An aspartate on a strand of the target, a bacterial META domain-containing protein, sets a negative charge right beside a patch of isoleucines and tyrosines. The binder that covers this mixed surface is a nanobody, numbered here sequentially rather than by an antibody scheme.

Target sequence, possibly one domain of the full protein: MKALILNFFVALLSFGLNTCTKNPAAVADKVLVDTEWNLLSFEVIGVGESDRGSDGIFLFFKKDSTFKGRSSTNSYYGIYEAGRDDSLYIDIIASTKVGVPAGSRYGEYLQALRNSSAYEIEKKKLRIIYDDRTKALNFKAE

Starting nanobody: DVQLQESGGGLVQAGGSLRLSCAASGSFLDFDMTGWWRQAPGKEREFVARILQDGDTRLADSVKGRFTISIDSAENTLALQMNRLKPEDTAVYYCFALSEEIYWGQGTQVTVSS

Co-folded model of the target and the binder:
């Protein structure tokens, strides 16, 4: 499928621009931050998606350019950049590896985050695009 | 509470060099990540460089080959060596330290004149 993504995610900077913080910069999209994003599926764009391995994984972006997340047995965190042009860069700093079950996609999930380049938000859904825009992680807001 | 203080900013000619330092009230070796962000007037905050406890580094593409990040354990300082400076490098530079919480310095101005 050669669909041009015509969905302009208008960066929702406008409502938060007057809120002063001590942090050097604000996040480009306020809907992205302060929301618990629960993983629903791994997607191969234009092919299909699967919810296998998605249970219990969530991601939370903070205003201070950090993020945190958990799996059912593990946690991870780091820094991120999100631009008004829907760009996303995730730098995972620390993660635990306690009791990762056989058949788990936790390692694949972390690698997908490391290979991400863009995101899309529509209402309560977040889609993180990775692997040179060939794959996506789909999340739902709690 | 961790306190961070930058120093070493100033005015420099294009092509010149500056070395920024960041001092912490605690040991830099106790953080998972430390590094630098910068912000020019009217622009979004921009990642510059970070270093992990194990010495692994990452630099932004715009500064690769020109900037170097390091920790001096003896002095307990984080450093950013900036070479071949360009007017586009003009910004306030903030050091940061991350464990489960992020801590920011007050910022130091770097101005690169052409």

All structures and binding changes described here come from computation, not from the lab.

That aspartate is the target's Asp91, and the binder's CDR2 faces it. The binder's Met33, Phe47 and Phe96 rest on the target's Ile79, while CDR3 reaches the target's Tyr77, Gly78 and Thr66. Each design is made from the current lead, initially the starting nanobody, and compared with it.

## Design 1: Asp32Trp

Asp32Trp is evaluated for its effect on binding, and the predicted call is strongly unfavorable. Asp32, in CDR1, hydrogen bonds to the target's Tyr77. Tryptophan replaces a small acid with a bulky ring, but the variant cannot be placed reliably on the target, so the cause remains uncertain. The lead is unchanged.

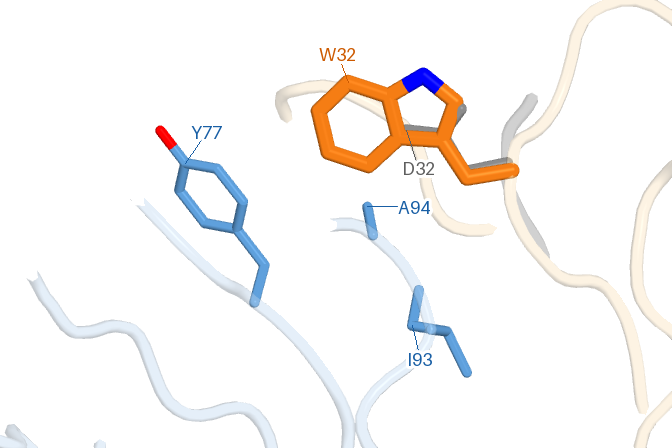
Asp32Trp near the target's Tyr77, Ile93 and Ala94, with the old side chain gray, the new one orange and target residues blue. Only one of the repeated predictions is pictured each time, with dashes for its possible hydrogen bonds; the text follows the consensus of the predictions, so the two can differ.

## Design 2: Arg58Phe

Applied to this binder, Arg58Phe is predicted to be highly detrimental. Arg58, in CDR2, forms a salt bridge with the target's Asp91 and both hydrogen bonds to and lies against its Tyr89. Phenylalanine offers neither charge nor a hydrogen bond donor. That is a plausible cause, although no trustworthy pose emerges to confirm it. Arg58 stays.

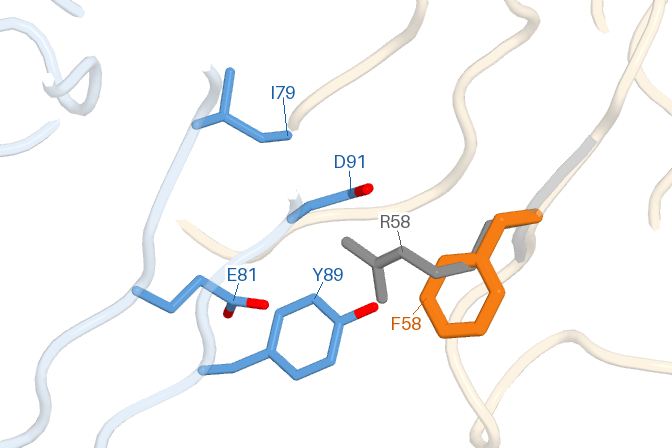
Arg58Phe, overlaid on the earlier pose, with the target's Ile79, Glu81, Tyr89 and Asp91.

## Design 3: Asp32Ser + Ile102His

With Asp32Ser + Ile102His, predicted binding goes down sharply. Serine shortens the side chain that bonds to the target's Tyr77, and histidine puts a polar ring where Ile102, in CDR3, touches the target's Thr66. The docking is uncertain, and neither mutation can be blamed individually. Both are dropped.

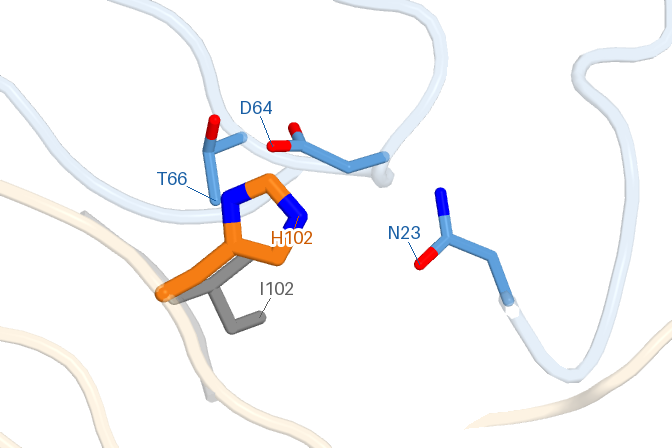
Ile102His with the target's Asn23, Asp64 and Thr66.

## Design 4: Leu98Val

The modelled grip of the Leu98Val variant loosens greatly. Leu98, in CDR3, lies over the target's Tyr77 and Gly78. Glycine has no side chain, so a partner must reach in to cover it. The shorter valine may fall short, though its position is not predicted with confidence. Leu98 stays.

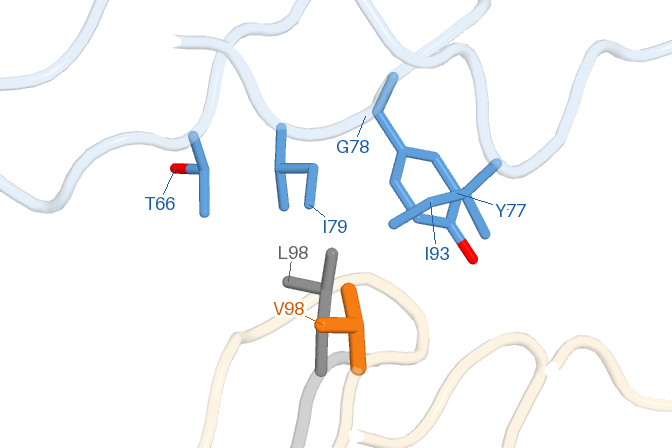
Leu98Val with the target's Thr66, Tyr77, Gly78, Ile79 and Ile93.

## Design 5: Arg58Met

Carrying Arg58Met, the binder is expected to bind far less readily. Methionine is long and flexible like arginine, but it cannot form the salt bridge to the target's Asp91. Again there is no dependable pose, yet two different uncharged replacements now suggest that the charged tip matters. The mutation is discarded.

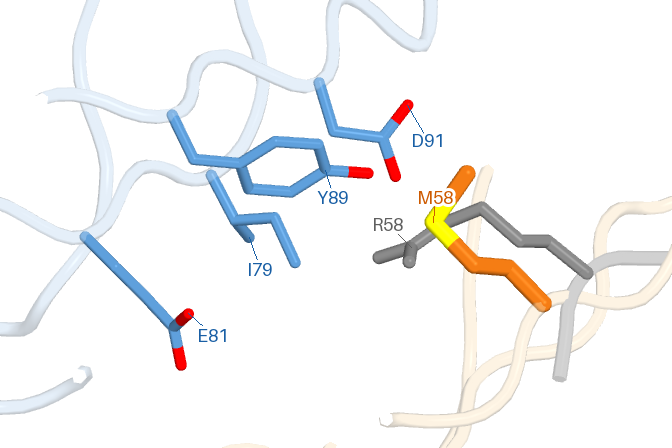
Arg58Met with the target's Ile79, Glu81, Tyr89 and Asp91.

## Design 6: Phe28Ile + Leu52Ile

The Phe28Ile + Leu52Ile substitutions enhance predicted affinity. Position 28, in CDR1, has no consistent contact with the target before or after. In CDR2, Leu52 rests on the target's Ile93, whereas Ile52 makes no persistent contact in this model. The contacts do not explain the gain, and the credit cannot be divided. The pair becomes the current lead.

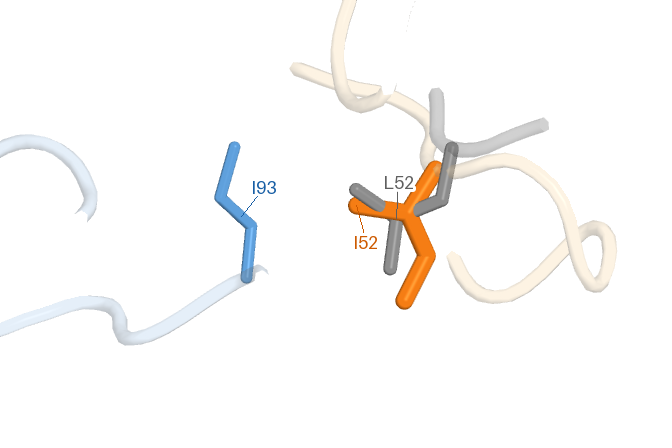
Leu52Ile beside the target's Ile93.

## Design 7: Asp32Glu + Ile52Tyr

For Asp32Glu + Ile52Tyr, the computed verdict is strongly unfavorable. In the lead, Asp32 bonds to the target's Tyr77 and also touches its Ile93. Glutamate extends that acid by one carbon, while tyrosine adds a large ring at position 52. Crowding is conceivable, but the pose is too uncertain to show it, and either mutation could be responsible. Neither is kept.

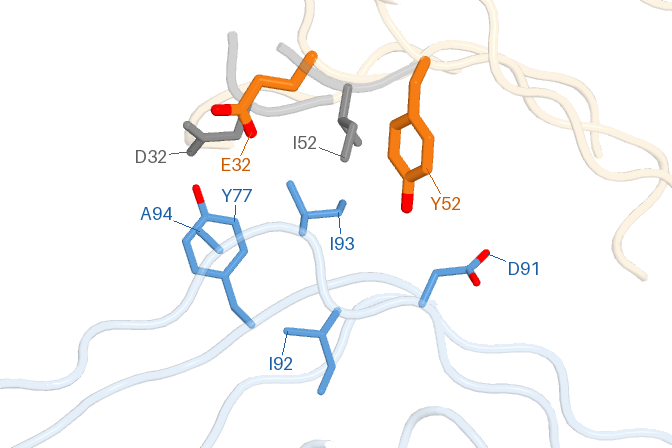
Asp32Glu + Ile52Tyr with the target's Tyr77, Asp91, Ile92, Ile93 and Ala94.

## Design 8: Ile102Ser

Applied to the lead, Ile102Ser is predicted to be highly beneficial. Ile102 presses against the target's Thr66 and Asp64, a loop residue, placing hydrocarbon beside a carboxylate. Serine instead hydrogen bonds to Asp64, probably a better match for this polar edge.

The binder's other contacts shift too. Trp104 now meets the target's Asp64, Phe96 its Thr66, and Asp32 settles against its Tyr77, although the backbone of Ser99 loses a hydrogen bond to that tyrosine. This design becomes the current lead.

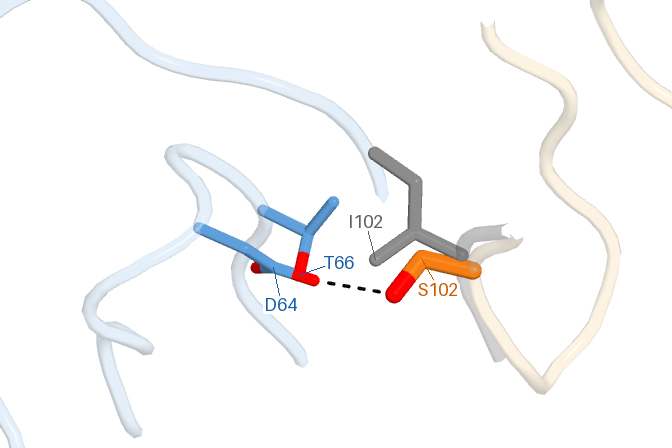
Ile102Ser with the target's Asp64 and Thr66, the old binder overlaid on the new pose.

## Design 9: Arg58Asn + Ser102Pro

With Arg58Asn + Ser102Pro, predicted binding falls steeply. In the lead, Arg58 bridges both Glu81 and Asp91 of the target and lies against its Tyr89. Asparagine manages only a hydrogen bond to Tyr89. Proline gives up the bond to the target's Asp64 and merely grazes that edge.

New contacts from the binder's Trp37 to the target's Ile79, and from its Glu101 to the target's Lys62, evidently do not compensate. This design alone cannot apportion the loss, and the lead stands.

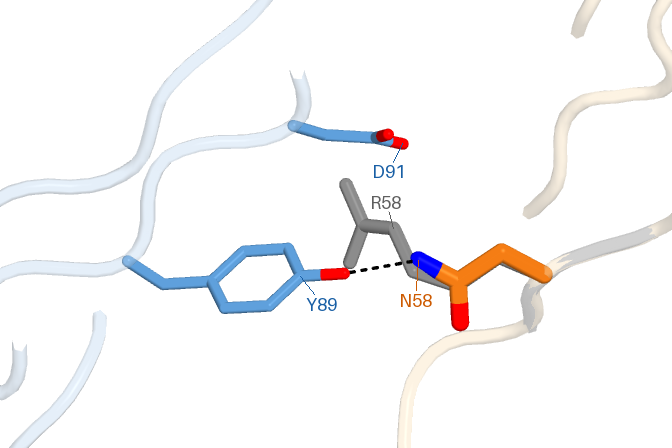
Arg58Asn with the target's Tyr89 and Asp91, the old binder overlaid on the new pose.

## Design 10: Asp32Trp

On the current lead, the modelled grip of the Asp32Trp variant neither tightens nor loosens appreciably. Tryptophan gives up the hydrogen bond to the target's Tyr77 but lies against that ring and the target's Ala94, while the binder's Leu98 loses touch with Tyr77. The trade appears roughly even, and Asp32 stays.

The same mutation was very costly in the starting nanobody. Its effect therefore depends on the background, and perhaps the improved interface can better absorb it.

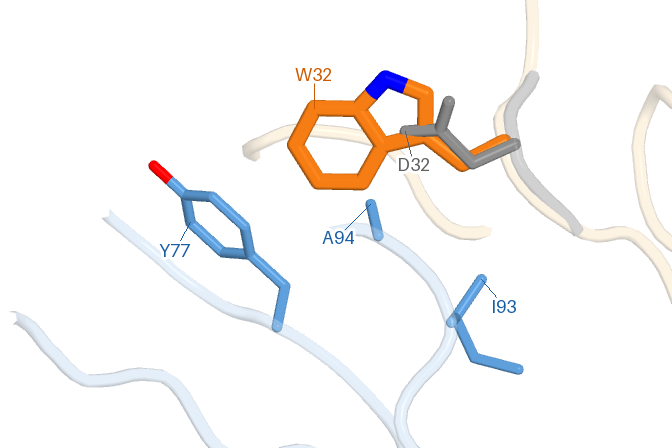
Asp32Trp with the target's Tyr77, Ile93 and Ala94.

## Design 11: Ile52Phe

Given Ile52Phe, the binder is expected to engage the target much less readily. Ile52 touches the target's Ile93 in the current lead, and phenylalanine does too. The binder's Arg58 even gains a hydrogen bond to the target's Tyr89, so the contacts do not account for the loss. Taken with the tyrosine design, the result hints that a ring fits poorly here. Ile52 stays.

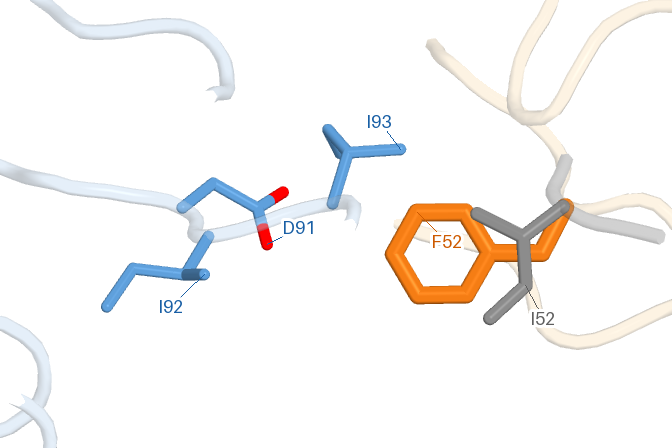
Ile52Phe with the target's Asp91, Ile92 and Ile93.

## Design 12: Met33Phe

The Met33Phe substitution greatly reduces predicted affinity. Both side chains at this CDR1 position contact the target's Ile79 and Ile93, but the neighbors are disturbed. The binder's Phe96 leaves the target's Ile79, its Leu98 leaves Ile93, and its Trp37 shifts from the target's Ser65 to Ile79. Flexible methionine probably molds to this hydrophobic patch, whereas a rigid ring displaces the residues sharing it. Met33 stays.

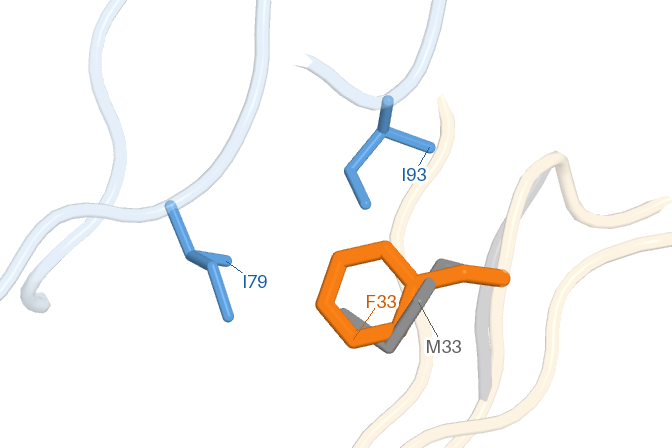
Met33Phe with the target's Ile79 and Ile93, the old binder overlaid on the new pose.

## Design 13: Ile28Phe + Ser102Ile

Ile28Phe + Ser102Ile restores two starting residues, and the predicted call is strongly unfavorable. Position 28 still makes no lasting contact. Ile102 again presses on the target's Asp64 and Thr66 without the hydrogen bond, and the binder's Trp104 and Phe96 lose their contacts with those same residues. This mirrors design 8, pointing toward position 102, though a contribution from position 28 cannot be excluded. The lead is unchanged.

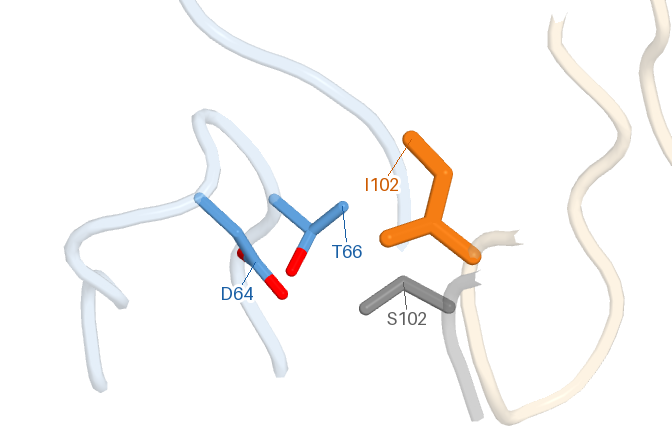
Ser102Ile with the target's Asp64 and Thr66.

## Design 14: Arg50Glu

Arg50Glu is predicted to be severely detrimental to binding. Arg50, in CDR2, forms a salt bridge with the target's Asp91 and leans on its Ile93. Glutamate puts a negative charge close to Asp91, presumably turning attraction into repulsion.

The binder's Phe47 and Arg58 also lose the target's Glu81, and its Ile52 loses Ile93. Gains farther away, at the target's Lys62, Asp64 and Ala94, do not make up the difference. Arg50 stays.

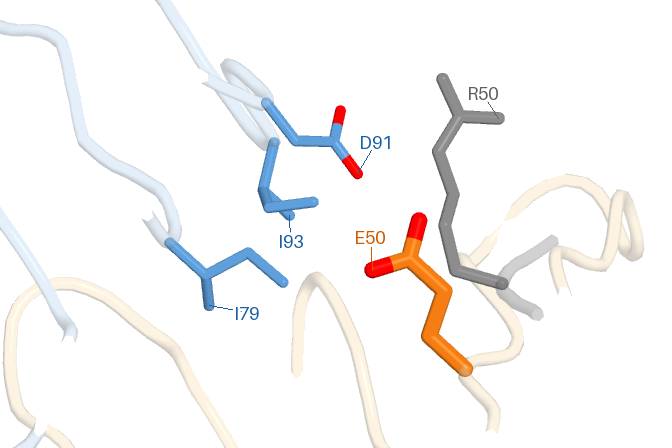
Arg50Glu with the target's Ile79, Asp91 and Ile93.

## Design 15: Ser102Pro

With Ser102Pro alone, predicted binding goes down. Proline has no donor for the target's Asp64 and only brushes Lys62, Asp64 and Thr66. The missing hydrogen bond likely outweighs two gains, the binder's Trp37 on the target's Ile79 and its Ser99 backbone bonding to Tyr77. The drop is smaller than in design 9, suggesting that Arg58Asn carried a cost of its own. Ser102 stays.

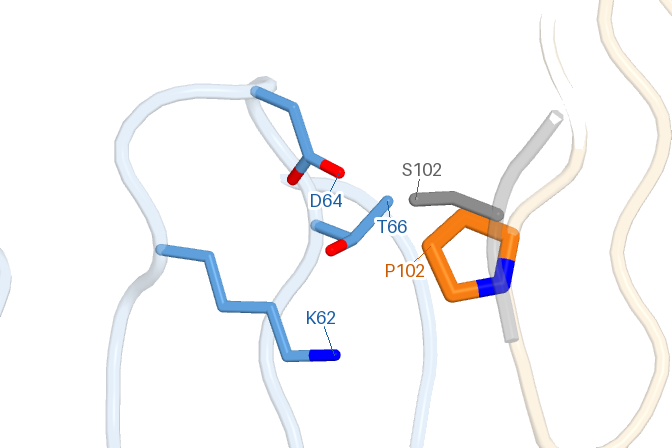
Ser102Pro with the target's Lys62, Asp64 and Thr66.

## Design 16: Phe96Met

The modelled grip of the Phe96Met variant tightens. Phe96, in CDR3, rests on the target's Thr66 and Ile79, which methionine only skims. Meanwhile the binder's Trp37 reaches the target's Ile79, its Glu101 forms a salt bridge with Lys62, and its Trp104 hydrogen bonds to Asp64. Removing the ring may let these neighbors settle in while the existing polar anchors hold. The mutation is kept.

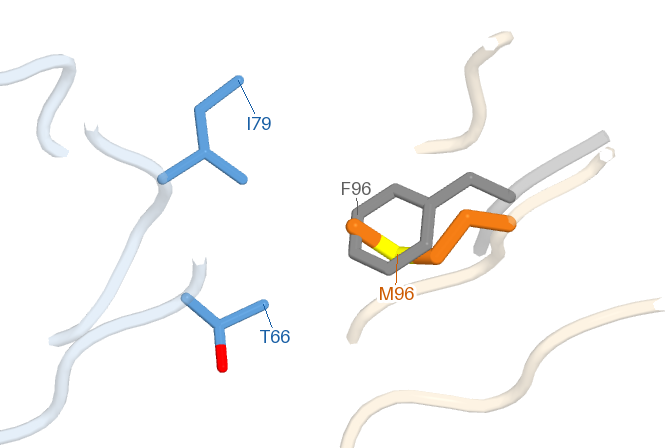
Phe96Met with the target's Thr66 and Ile79.

## The final design

The best design overall carries Phe28Ile + Leu52Ile + Phe96Met + Ile102Ser. It is predicted to bind far better than the starting nanobody, with a confidently modelled interface.

Final sequence: DVQLQESGGGLVQAGGSLRLSCAASGSILDFDMTGWWRQAPGKEREFVARIIQDGDTRLADSVKGRFTISIDSAENTLALQMNRLKPEDTAVYYCMALSEESYWGQGTQVTVSS

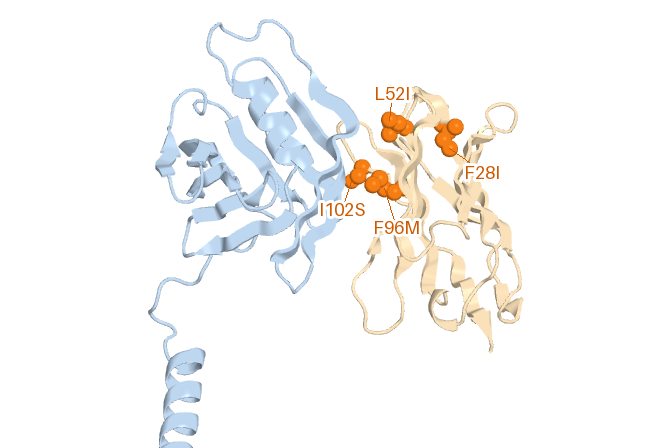
The whole final complex, target pale blue and binder pale orange, with side chains that differ from the start as orange spheres.

The predictions favor positive charge opposite the target's Asp91 and Glu81, supplied by the binder's Arg50 and Arg58. Over the target's Ile79 and Ile93, they favor aliphatic side chains at binder positions 33, 52 and 96, alongside the framework rings of Trp37 and Phe47. The binder's Leu98 appears to need its full reach across the target's Tyr77 and Gly78, whereas position 32 accepts either aspartate or tryptophan in the improved background.

At the polar edge, the predictions favor a small hydrogen bond donor, the binder's Ser102, facing the target's Asp64, with Trp104 supporting it and Glu101 pairing with the target's Lys62. They advise against an acid at binder position 50, an uncharged residue at 58, aromatic rings at 33 or 52, valine at 98, and isoleucine or proline at 102.